Designing a minibinder against an arginine repressor

A glycine in the middle of a helix leaves a small gap among the hydrophobic side chains on the surface of this target, the arginine repressor of an Oscillospiraceae bacterium. The starting design, a 68-residue helical minibinder, lies across it.

Target sequence: MKSERQQKILELIREYEIETQEELIFYLNKYGFETTQATVSRDIRELKLTKVTNSVGNYKYAVQGTASGAIPAPKFNGALVDSITKVSFANNIIVLKTFPGLANAIGAGIDAIRSPEILGCIAGDDTVMVVVASDGAAEDLADKIKHMMRSA

Starting binder: STRRERRRREFEEAQERLREAAERGDLRALRELFDDAYNEFADDLPELDMEGFVFMFEMLEYSLEQAQ

Here is the predicted structure of the unmutated complex.
Amino acid sequence: MKSERQQKILELIREYEIETQEELIFYLNKYGFETTQATVSRDIRELKLTKVTNSVGNYKYAVQGTASGAIPAPKFNGALVDSITKVSFANNIIVLKTFPGLANAIGAGIDAIRSPEILGCIAGDDTVMVVVASDGAAEDLADKIKHMMRSA
Amino acid sequence: STRRERRRREFEEAQERLREAAERGDLRALRELFDDAYNEFADDLPELDMEGFVFMFEMLEYSLEQAQ
């Protein structure tokens, strides 16, 4: 259910090597779409655009999974909670499974909350382990994350 | 570089403002602060930092929505 603006974004990133949101805004304005950076930011998230590298090392926006010829940059989408595929807990430890390469982002977000109940976390490539101050707090946090996944 | 370090400190201050808005239960402020900071830093910081910031916001926003 893409708007006319979102459809144009997809056309533009295929036609031009767009590296920044400012460039994307420039092209959208050029083609008659008055837009703000906040709107384009949300569009990038909704369309699941990521920055990828080409064979010469420059970045450009691409739809997730359509990268050409270079080492893909880590994926980004409009809802990071959608990258979580499974939530489990045992006692005071929560285990989150994620899409490959996104565990670090999930872990960084958890750390940035600065919740006193969260003692810390470790992220691998597709797994986050969160140590929580009590078994009850772990169950509550795991349930919250599960409900966020259903609401997405 | 010194510019990169300064921008990172500014980003951390923006994250603190999000935590403060969430602590006081101000969902409107939380959303406005997130949009402003995301747009300000998206081209300056690594994708990992910005992706983490999105998830931080998603968790805080959900928590406030459930409390209201």
């Amino acid at each position: 259910m893409k708007s006319e603006r979102q459809q144009k974004i997809l056309e533009l990133i295929r036609e031009y090597e767009i590296e920044t949101q400012e460039e994307l805004i420039f092209y959208l304005n050029k083609y008659g779409f008055e837009t703000t950076q906040a709107t384009v930011s949300r569009d990038i998230r909704e369309l699941k655009l990521t920055k990828v590298t080409n064979s010469v090392g420059n970045y450009k926006y691409a739809v997730q999974g359509t990268a050409s010829g270079a080492i893909p940059a880590p994926k980004f989408n409009g809802a990071l909670v959608d990258s979580i595929t499974k939530v489990s807990f045992a006692n005071n430890i929560i285990v989150l499974k994620t899409f490959p390469g996104l565990a670090n982002a999930i872990g960084a977000g958890i750390d940035a909350i600065r919740s006193p109940e969260i003692l810390g976390c470790i992220a691998g490539d597709d797994t986050v382990m969160v140590v929580v101050a009590s078994d009850g707090a772990a169950e509550d946090l795991a349930d919250k994350i599960k409900h966020m996944m259903r609401s997405a | 570089s010194t510019r990169r370090e300064r921008r990172r400190r500014e980003f951390e201050e923006a994250q603190e403002r999000l935590r403060e808005a969430a602590e006081r239960g101000d969902l409107r402020a939380l959303r406005e602060l997130f949009d402003d900071a995301y747009n300000e830093f998206a081209d300056d910081l690594p994708e990992l930092d910005m992706e983490g910031f999105v998830f931080m916001f998603e968790m805080l926003e959900y928590s406030l929505e459930q409390a209201q």

The glycine is target G109, covered by F55 and M56 on binder helix 3. All structures and changes in binding here come from computation, not experiment. Each round makes substitutions in the parent sequence, meaning the best binder so far.

Round 1. Binding affinity following F34I and D35E is predicted to be far lower. In binder helix 2, F34 only grazes target R45, while D35 forms a salt bridge with target R42. The variant cannot be placed reliably, and since glutamate keeps the charge, the old contacts offer little explanation.

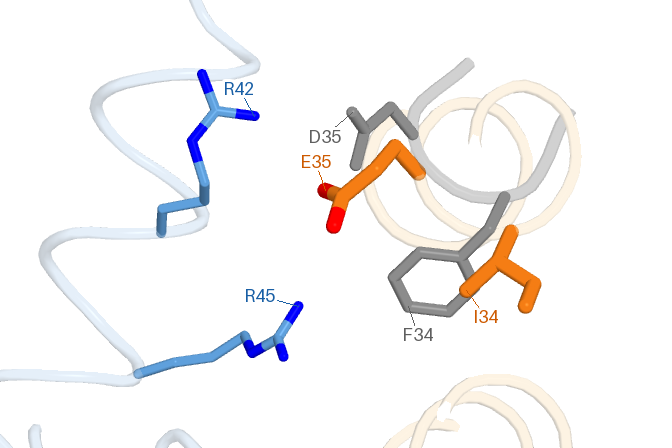
D35E and F34I overlaid on the parent pose near target R42 and R45, with old side chains gray, new ones orange and target residues blue. Throughout, dashed lines are the polar contacts of just the one model drawn; the description keeps to bonds found in a majority of the models.

Round 2. In the M56H/Y62E variant, predicted recognition of the target is far poorer than in the parent sequence, with no dependable pose. M56 covers target G109 and A112, and Y62 lies along target K144, H147 and M148. Both replacements are more polar, so either may give up useful nonpolar contact.

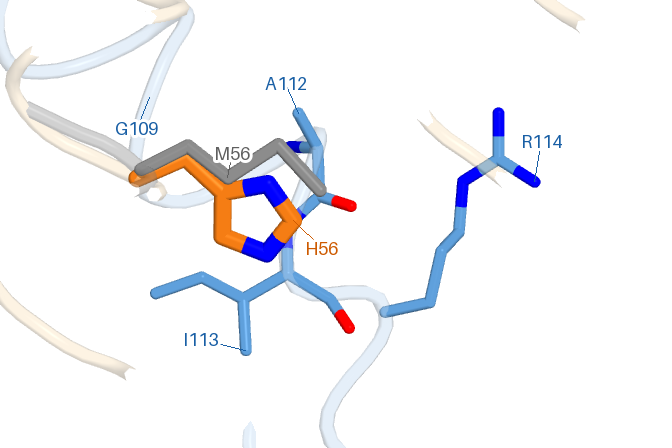
M56H overlaid on the parent pose near target G109, A112, I113 and R114.

Round 3. The modelled interaction of the Y38R/F55E variant loses much of its strength, and its placement is uncertain. Y38 on helix 2 just brushes target F76, but F55 nestles among target L80, V81, I84, I106, G109 and I110. Burying a carboxylate in that greasy pocket is the likelier problem.

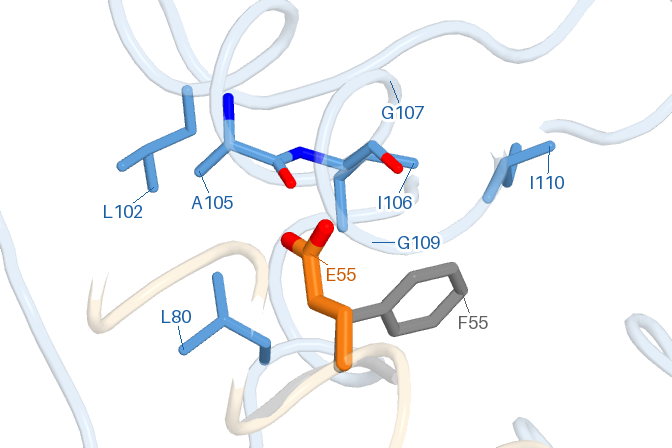
F55E overlaid on the parent pose near target L80, I106, G109 and I110.

Round 4. After R19Y and L48S, computed affinity falls sharply and no clear pose emerges. R19 on helix 1 hydrogen-bonds to the backbone of target A112, while L48 on helix 3 rests against target N104 and A105. Tyrosine removes a like charge near target R114, but the original contacts at one or both positions apparently matter more.

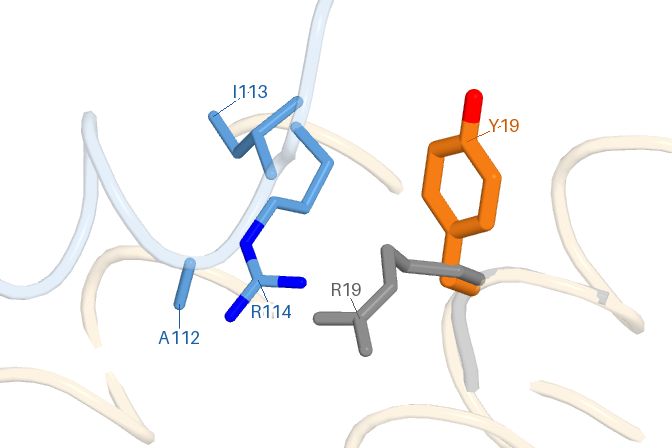
R19Y overlaid on the parent pose near target A112, I113 and R114.

Round 5. With E58L and S63W in helix 3, predicted recognition is much poorer. Leucine cannot make E58's hydrogen bonds to the backbone of target L80 and V81. W63 trades a hydrogen bond to target K144 for contact with target I113, L141 and K144, and the binder shifts, pulling L48 away. The added hydrophobic contact seems not to repay these losses.

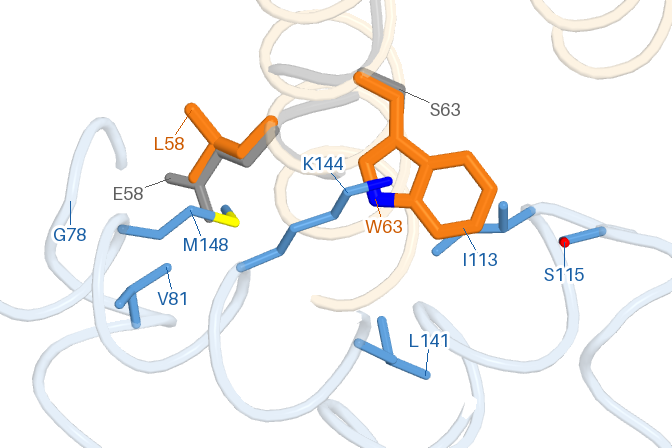
E58L and S63W, with the old binder on the new pose, near target V81, I113, L141 and K144.

Round 6. The interaction made by the D35E/E51L variant is predicted to gain strength. As the pose shifts, position 35 exchanges its salt bridge for contact with target F76. Position 51 on helix 3 loses a hydrogen bond to the F76 backbone, and its leucine lightly meets target L80, L102 and A105. Removing a charge from this nonpolar patch plausibly helps, though neither substitution is tested alone. Both enter the parent sequence.

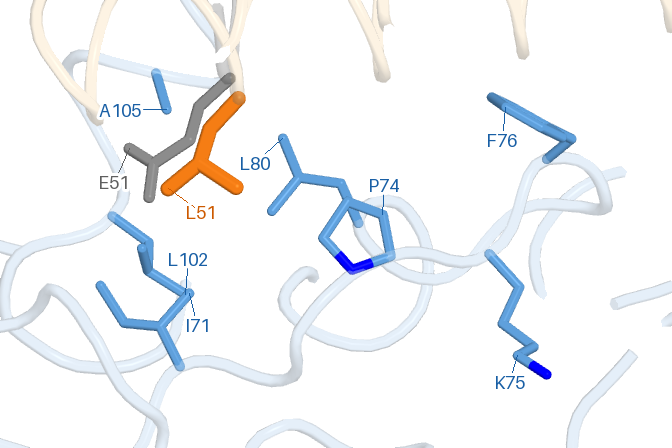
E51L near target F76, L80, L102 and A105.

Round 7. Affinity following L48V and M59W in helix 3 is computed to be higher. V48 keeps leucine's contacts with target N104 and A105. W59 retains target I113, I145 and M148 and also reaches L141 and K144, suggesting that the broad indole fills space methionine leaves open. The binder moves, and M56 slides from target G109 toward I113. The pair is carried forward.

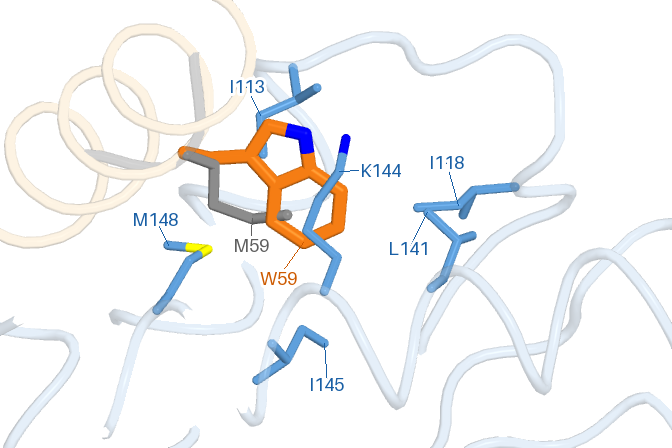
M59W, with the old binder on the new pose, near target I113, L141, K144, I145 and M148.

Round 8. In the E35D/V54I variant, predicted recognition about equals that of the parent sequence. Neither acid at 35 has a lasting partner in this pose, and either side chain at 54 only skims target L80. Such conservative changes probably go unnoticed at the rim, and the parent stays.

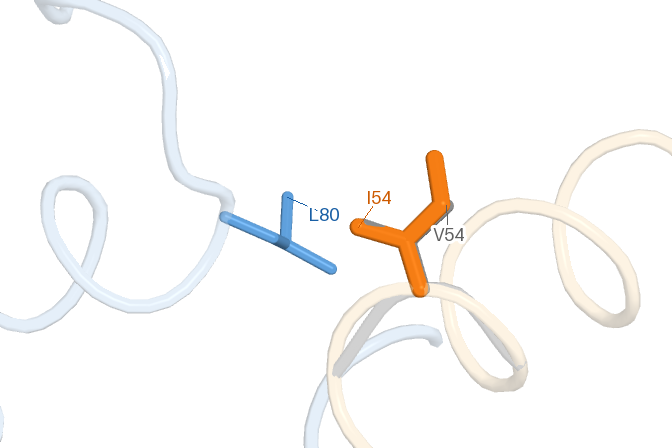
V54I, with the old binder on the new pose, beside target L80.

Round 9. The L51V/F55L variant is modelled to interact far more weakly. L51 now sits against target L80 and A105, but valine reaches only A105. L55 keeps target L80, I106 and G109 while losing V81, I84, I110 and M148. Shrinking both neighbors likely leaves the pocket underfilled.

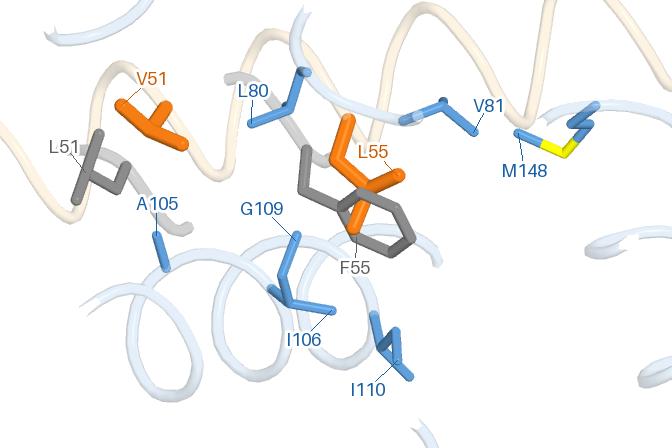
F55L and L51V near target L80, V81, A105, I106 and I110.

Round 10. Predicted affinity following F34M and F55W is much lower. Position 34 moves from target P72 to F76. W55 reaches target I113 but loses V81, G109 and M148, and binder E58 drops its hydrogen bond to V81. The larger ring may not seat properly, although F34M could contribute.

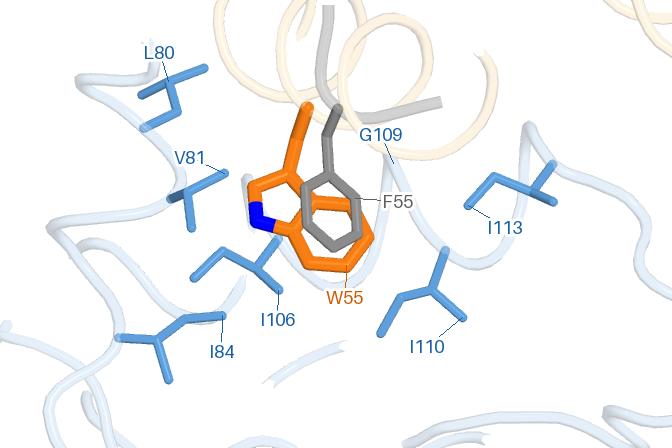
F55W among target L80, V81, I84, I106, I110 and I113.

Round 11. With G52A and F55I, computed recognition is poorer. On helix 3, alanine presses against target A105 and A108, which glycine scarcely meets. I55 picks up target A79 and A105 but loses V81, I84, I110 and M148, and binder E58 again lets go of V81. A branched side chain seems a poor stand-in for the flat ring, and the added methyl may crowd the helices.

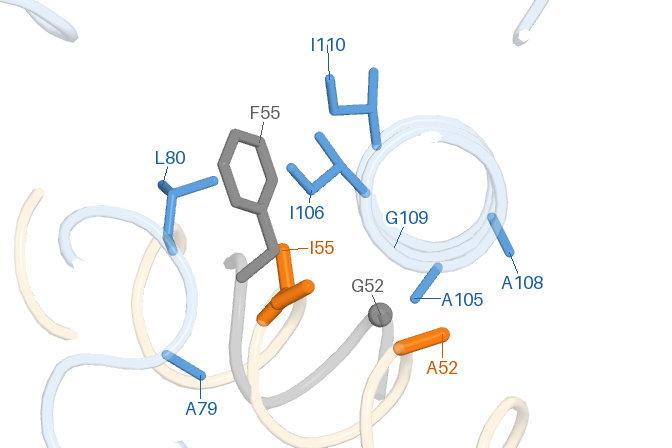
F55I and G52A near target L80, A105, I106, A108 and G109.

Round 12. The predicted interaction of the E35D/F55M variant loses strength. M55 holds target L80, I106, G109 and I110 but misses V81, I84 and M148, and new contacts from binder helix 2 to target Q21 do not compensate. Since position 35 has no stable contact and E35D appears harmless in round 8, losing the ring is the probable cause.

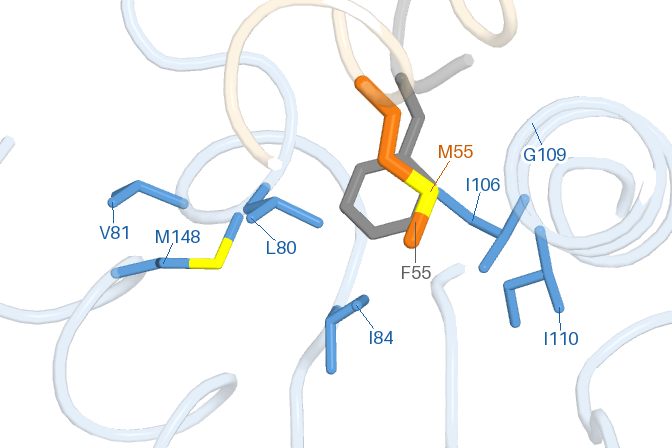
F55M among target L80, V81, I84, I106 and I110.

Round 13. Affinity following E35V and S63D is predicted to be higher. Valine at 35 has no consistent partner either, while D63 turns serine's hydrogen bond with target K144 into a salt bridge. W59 also reaches target I118 as the pose adjusts. Charge pairing is the natural explanation, though E35V may contribute. Both join the parent sequence.

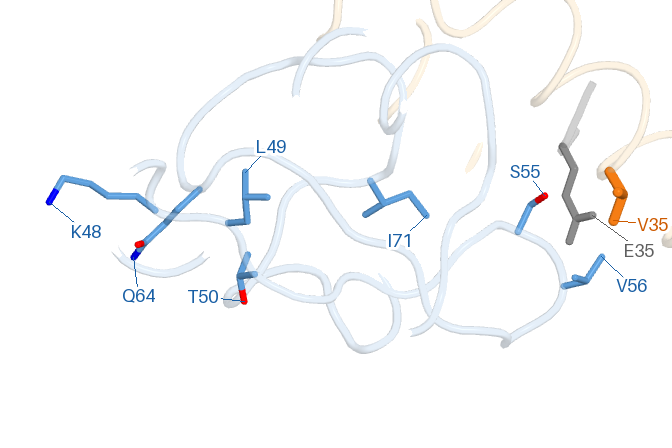
E35V with target K48, L49, T50 and I71.

Round 14. In the F55L/D63Q variant, modelled recognition is poorer than in the parent sequence. L55 falls short of target I84 and I110, and neutral Q63 hardly meets target K144. With pocket contacts and the salt bridge lost together, either could account for the decline.

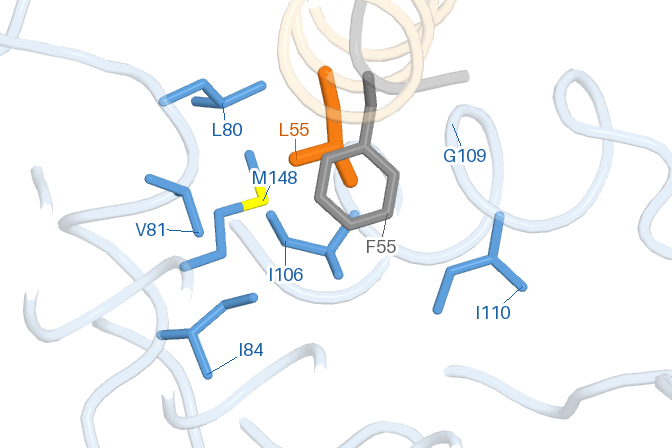
F55L among target L80, V81, I84, I106 and I110.

Round 15. The Y38Q/F55H variant has a far weaker computed interaction and no trustworthy pose. In the parent, Y38 now rests on target A70 and I71 and hydrogen-bonds to the I71 backbone. Glutamine removes that ring, while histidine brings polar nitrogens to the hydrophobic pocket at 55. Both could be costly.

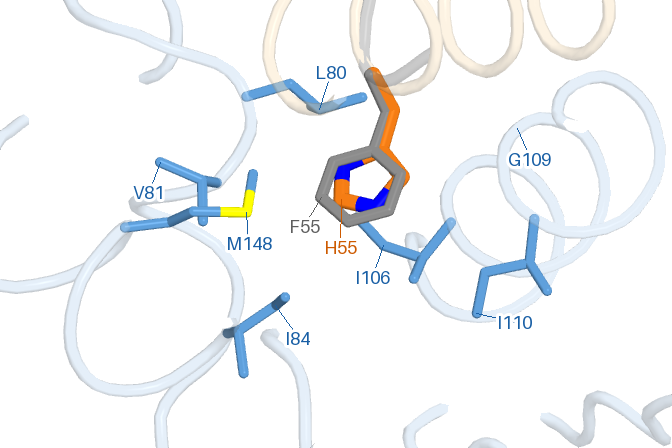
F55H overlaid on the parent pose near target L80, V81, I84 and I106.

Round 16. Following L51A and Y62W, predicted affinity is lower. A51 touches target F76 and L80 but loses A105, whereas W62 meets the same target K144, H147 and M148 as tyrosine. The bigger ring finds no new partner, and alanine may leave a gap.

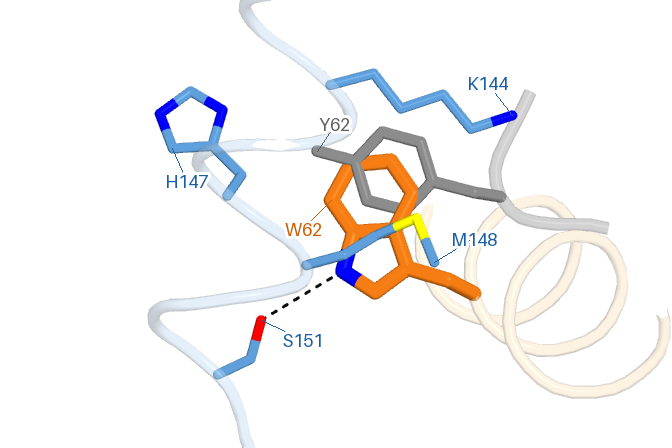
Y62W beside target K144, H147, M148 and S151.

Round 17. With D49E and G52A, recognition is computed to be poorer. Neither acid at 49 steadily engages the target, while A52 again meets target A105 and A108 and the binder shifts. Despite the added contact, this suggests glycine is useful for letting the helices approach closely.

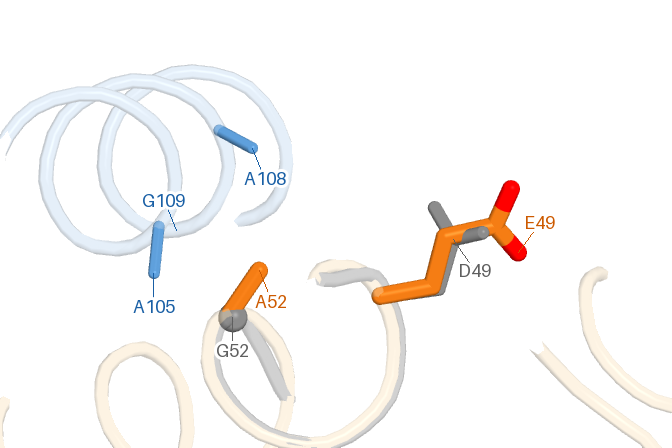
G52A and D49E, with the old binder on the new pose, near target A105, A108 and G109.

Round 18. The interaction of the G52R/M56H variant is predicted to weaken greatly, and its pose is unresolved. G52 faces target A105, A108 and G109, with little apparent room for arginine. Histidine also replaces the methionine lying on target A112 and I113, so the cause cannot be assigned.

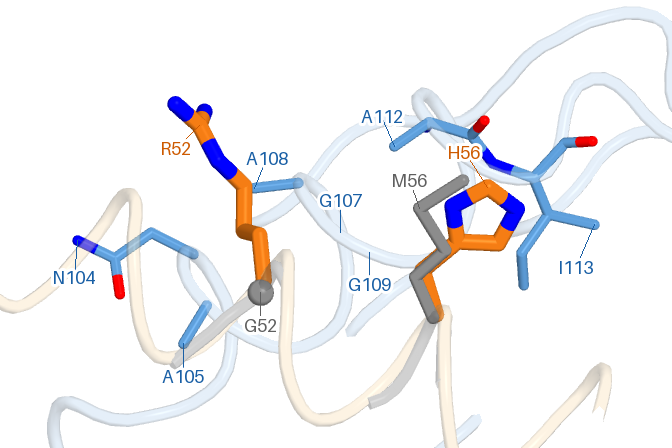
G52R and M56H overlaid on the parent pose near target A105, A108, G109 and A112.

Round 19. Modelled affinity following G52N and M56F is far lower, again without a reliable placement. Asparagine adds polar bulk opposite target A105 and A108. Phenylalanine keeps 56 hydrophobic, but may fit target A112 and I113 less well than flexible methionine.

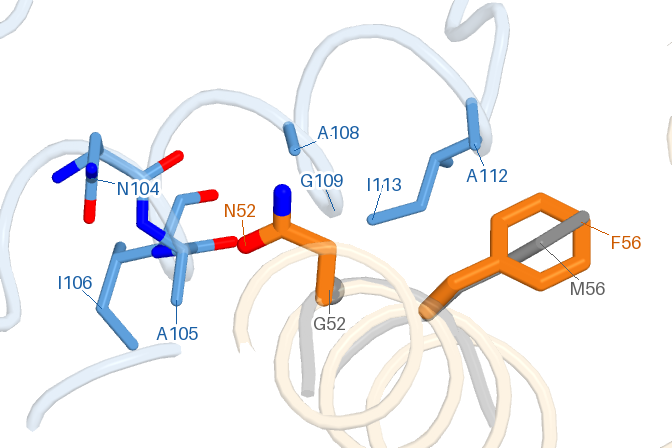
G52N and M56F overlaid on the parent pose near target A105, A108, A112 and I113.

The best design overall comes from round 13 and differs from the start by D35V, L48V, E51L, M59W and S63D. It is predicted to bind far better than the starting design, with a confidently modelled interface.

Final binder: STRRERRRREFEEAQERLREAAERGDLRALRELFVDAYNEFADDLPEVDMLGFVFMFEWLEYDLEQAQ

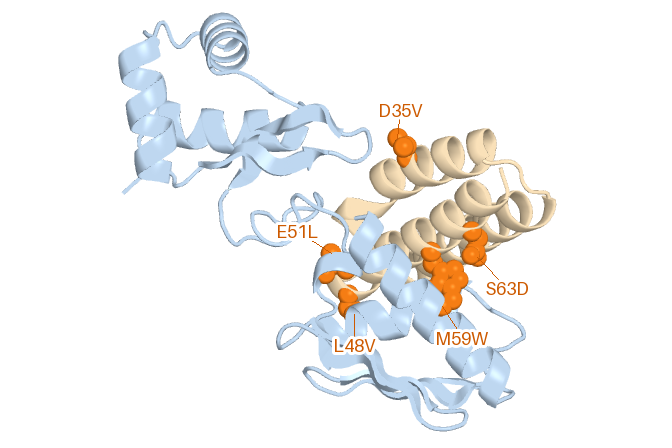
The final complex, with the target pale blue, the binder pale orange and side chains that differ from the start as orange spheres.

The predictions favor a binder whose helix 3 presents a closely fitted hydrophobic face. At its center they prefer F55 in the pocket around target L80, I106 and I110, and W59 between target I113, L141, I145 and M148. Aliphatic V48, L51 and M56 flank these rings, while G52 appears to allow close approach to target A105 and A108.

Around the edge, the favored design has E58 hydrogen-bonding to the backbone of target L80 and V81, Y62 along target H147 and M148, and an acid at 63 facing target K144. Binder R19 and Y38 add backbone hydrogen bonds to target A112 and I71, while 35 and 54 seem more tolerant.

Every substitution here comes paired with another, so these individual preferences are inferences. The predictions argue most consistently against replacing F55, whether with a smaller, larger or polar side chain, and against adding a side chain at 52. They also discourage replacing M56 with a ring or giving up the hydrogen bonds of E58.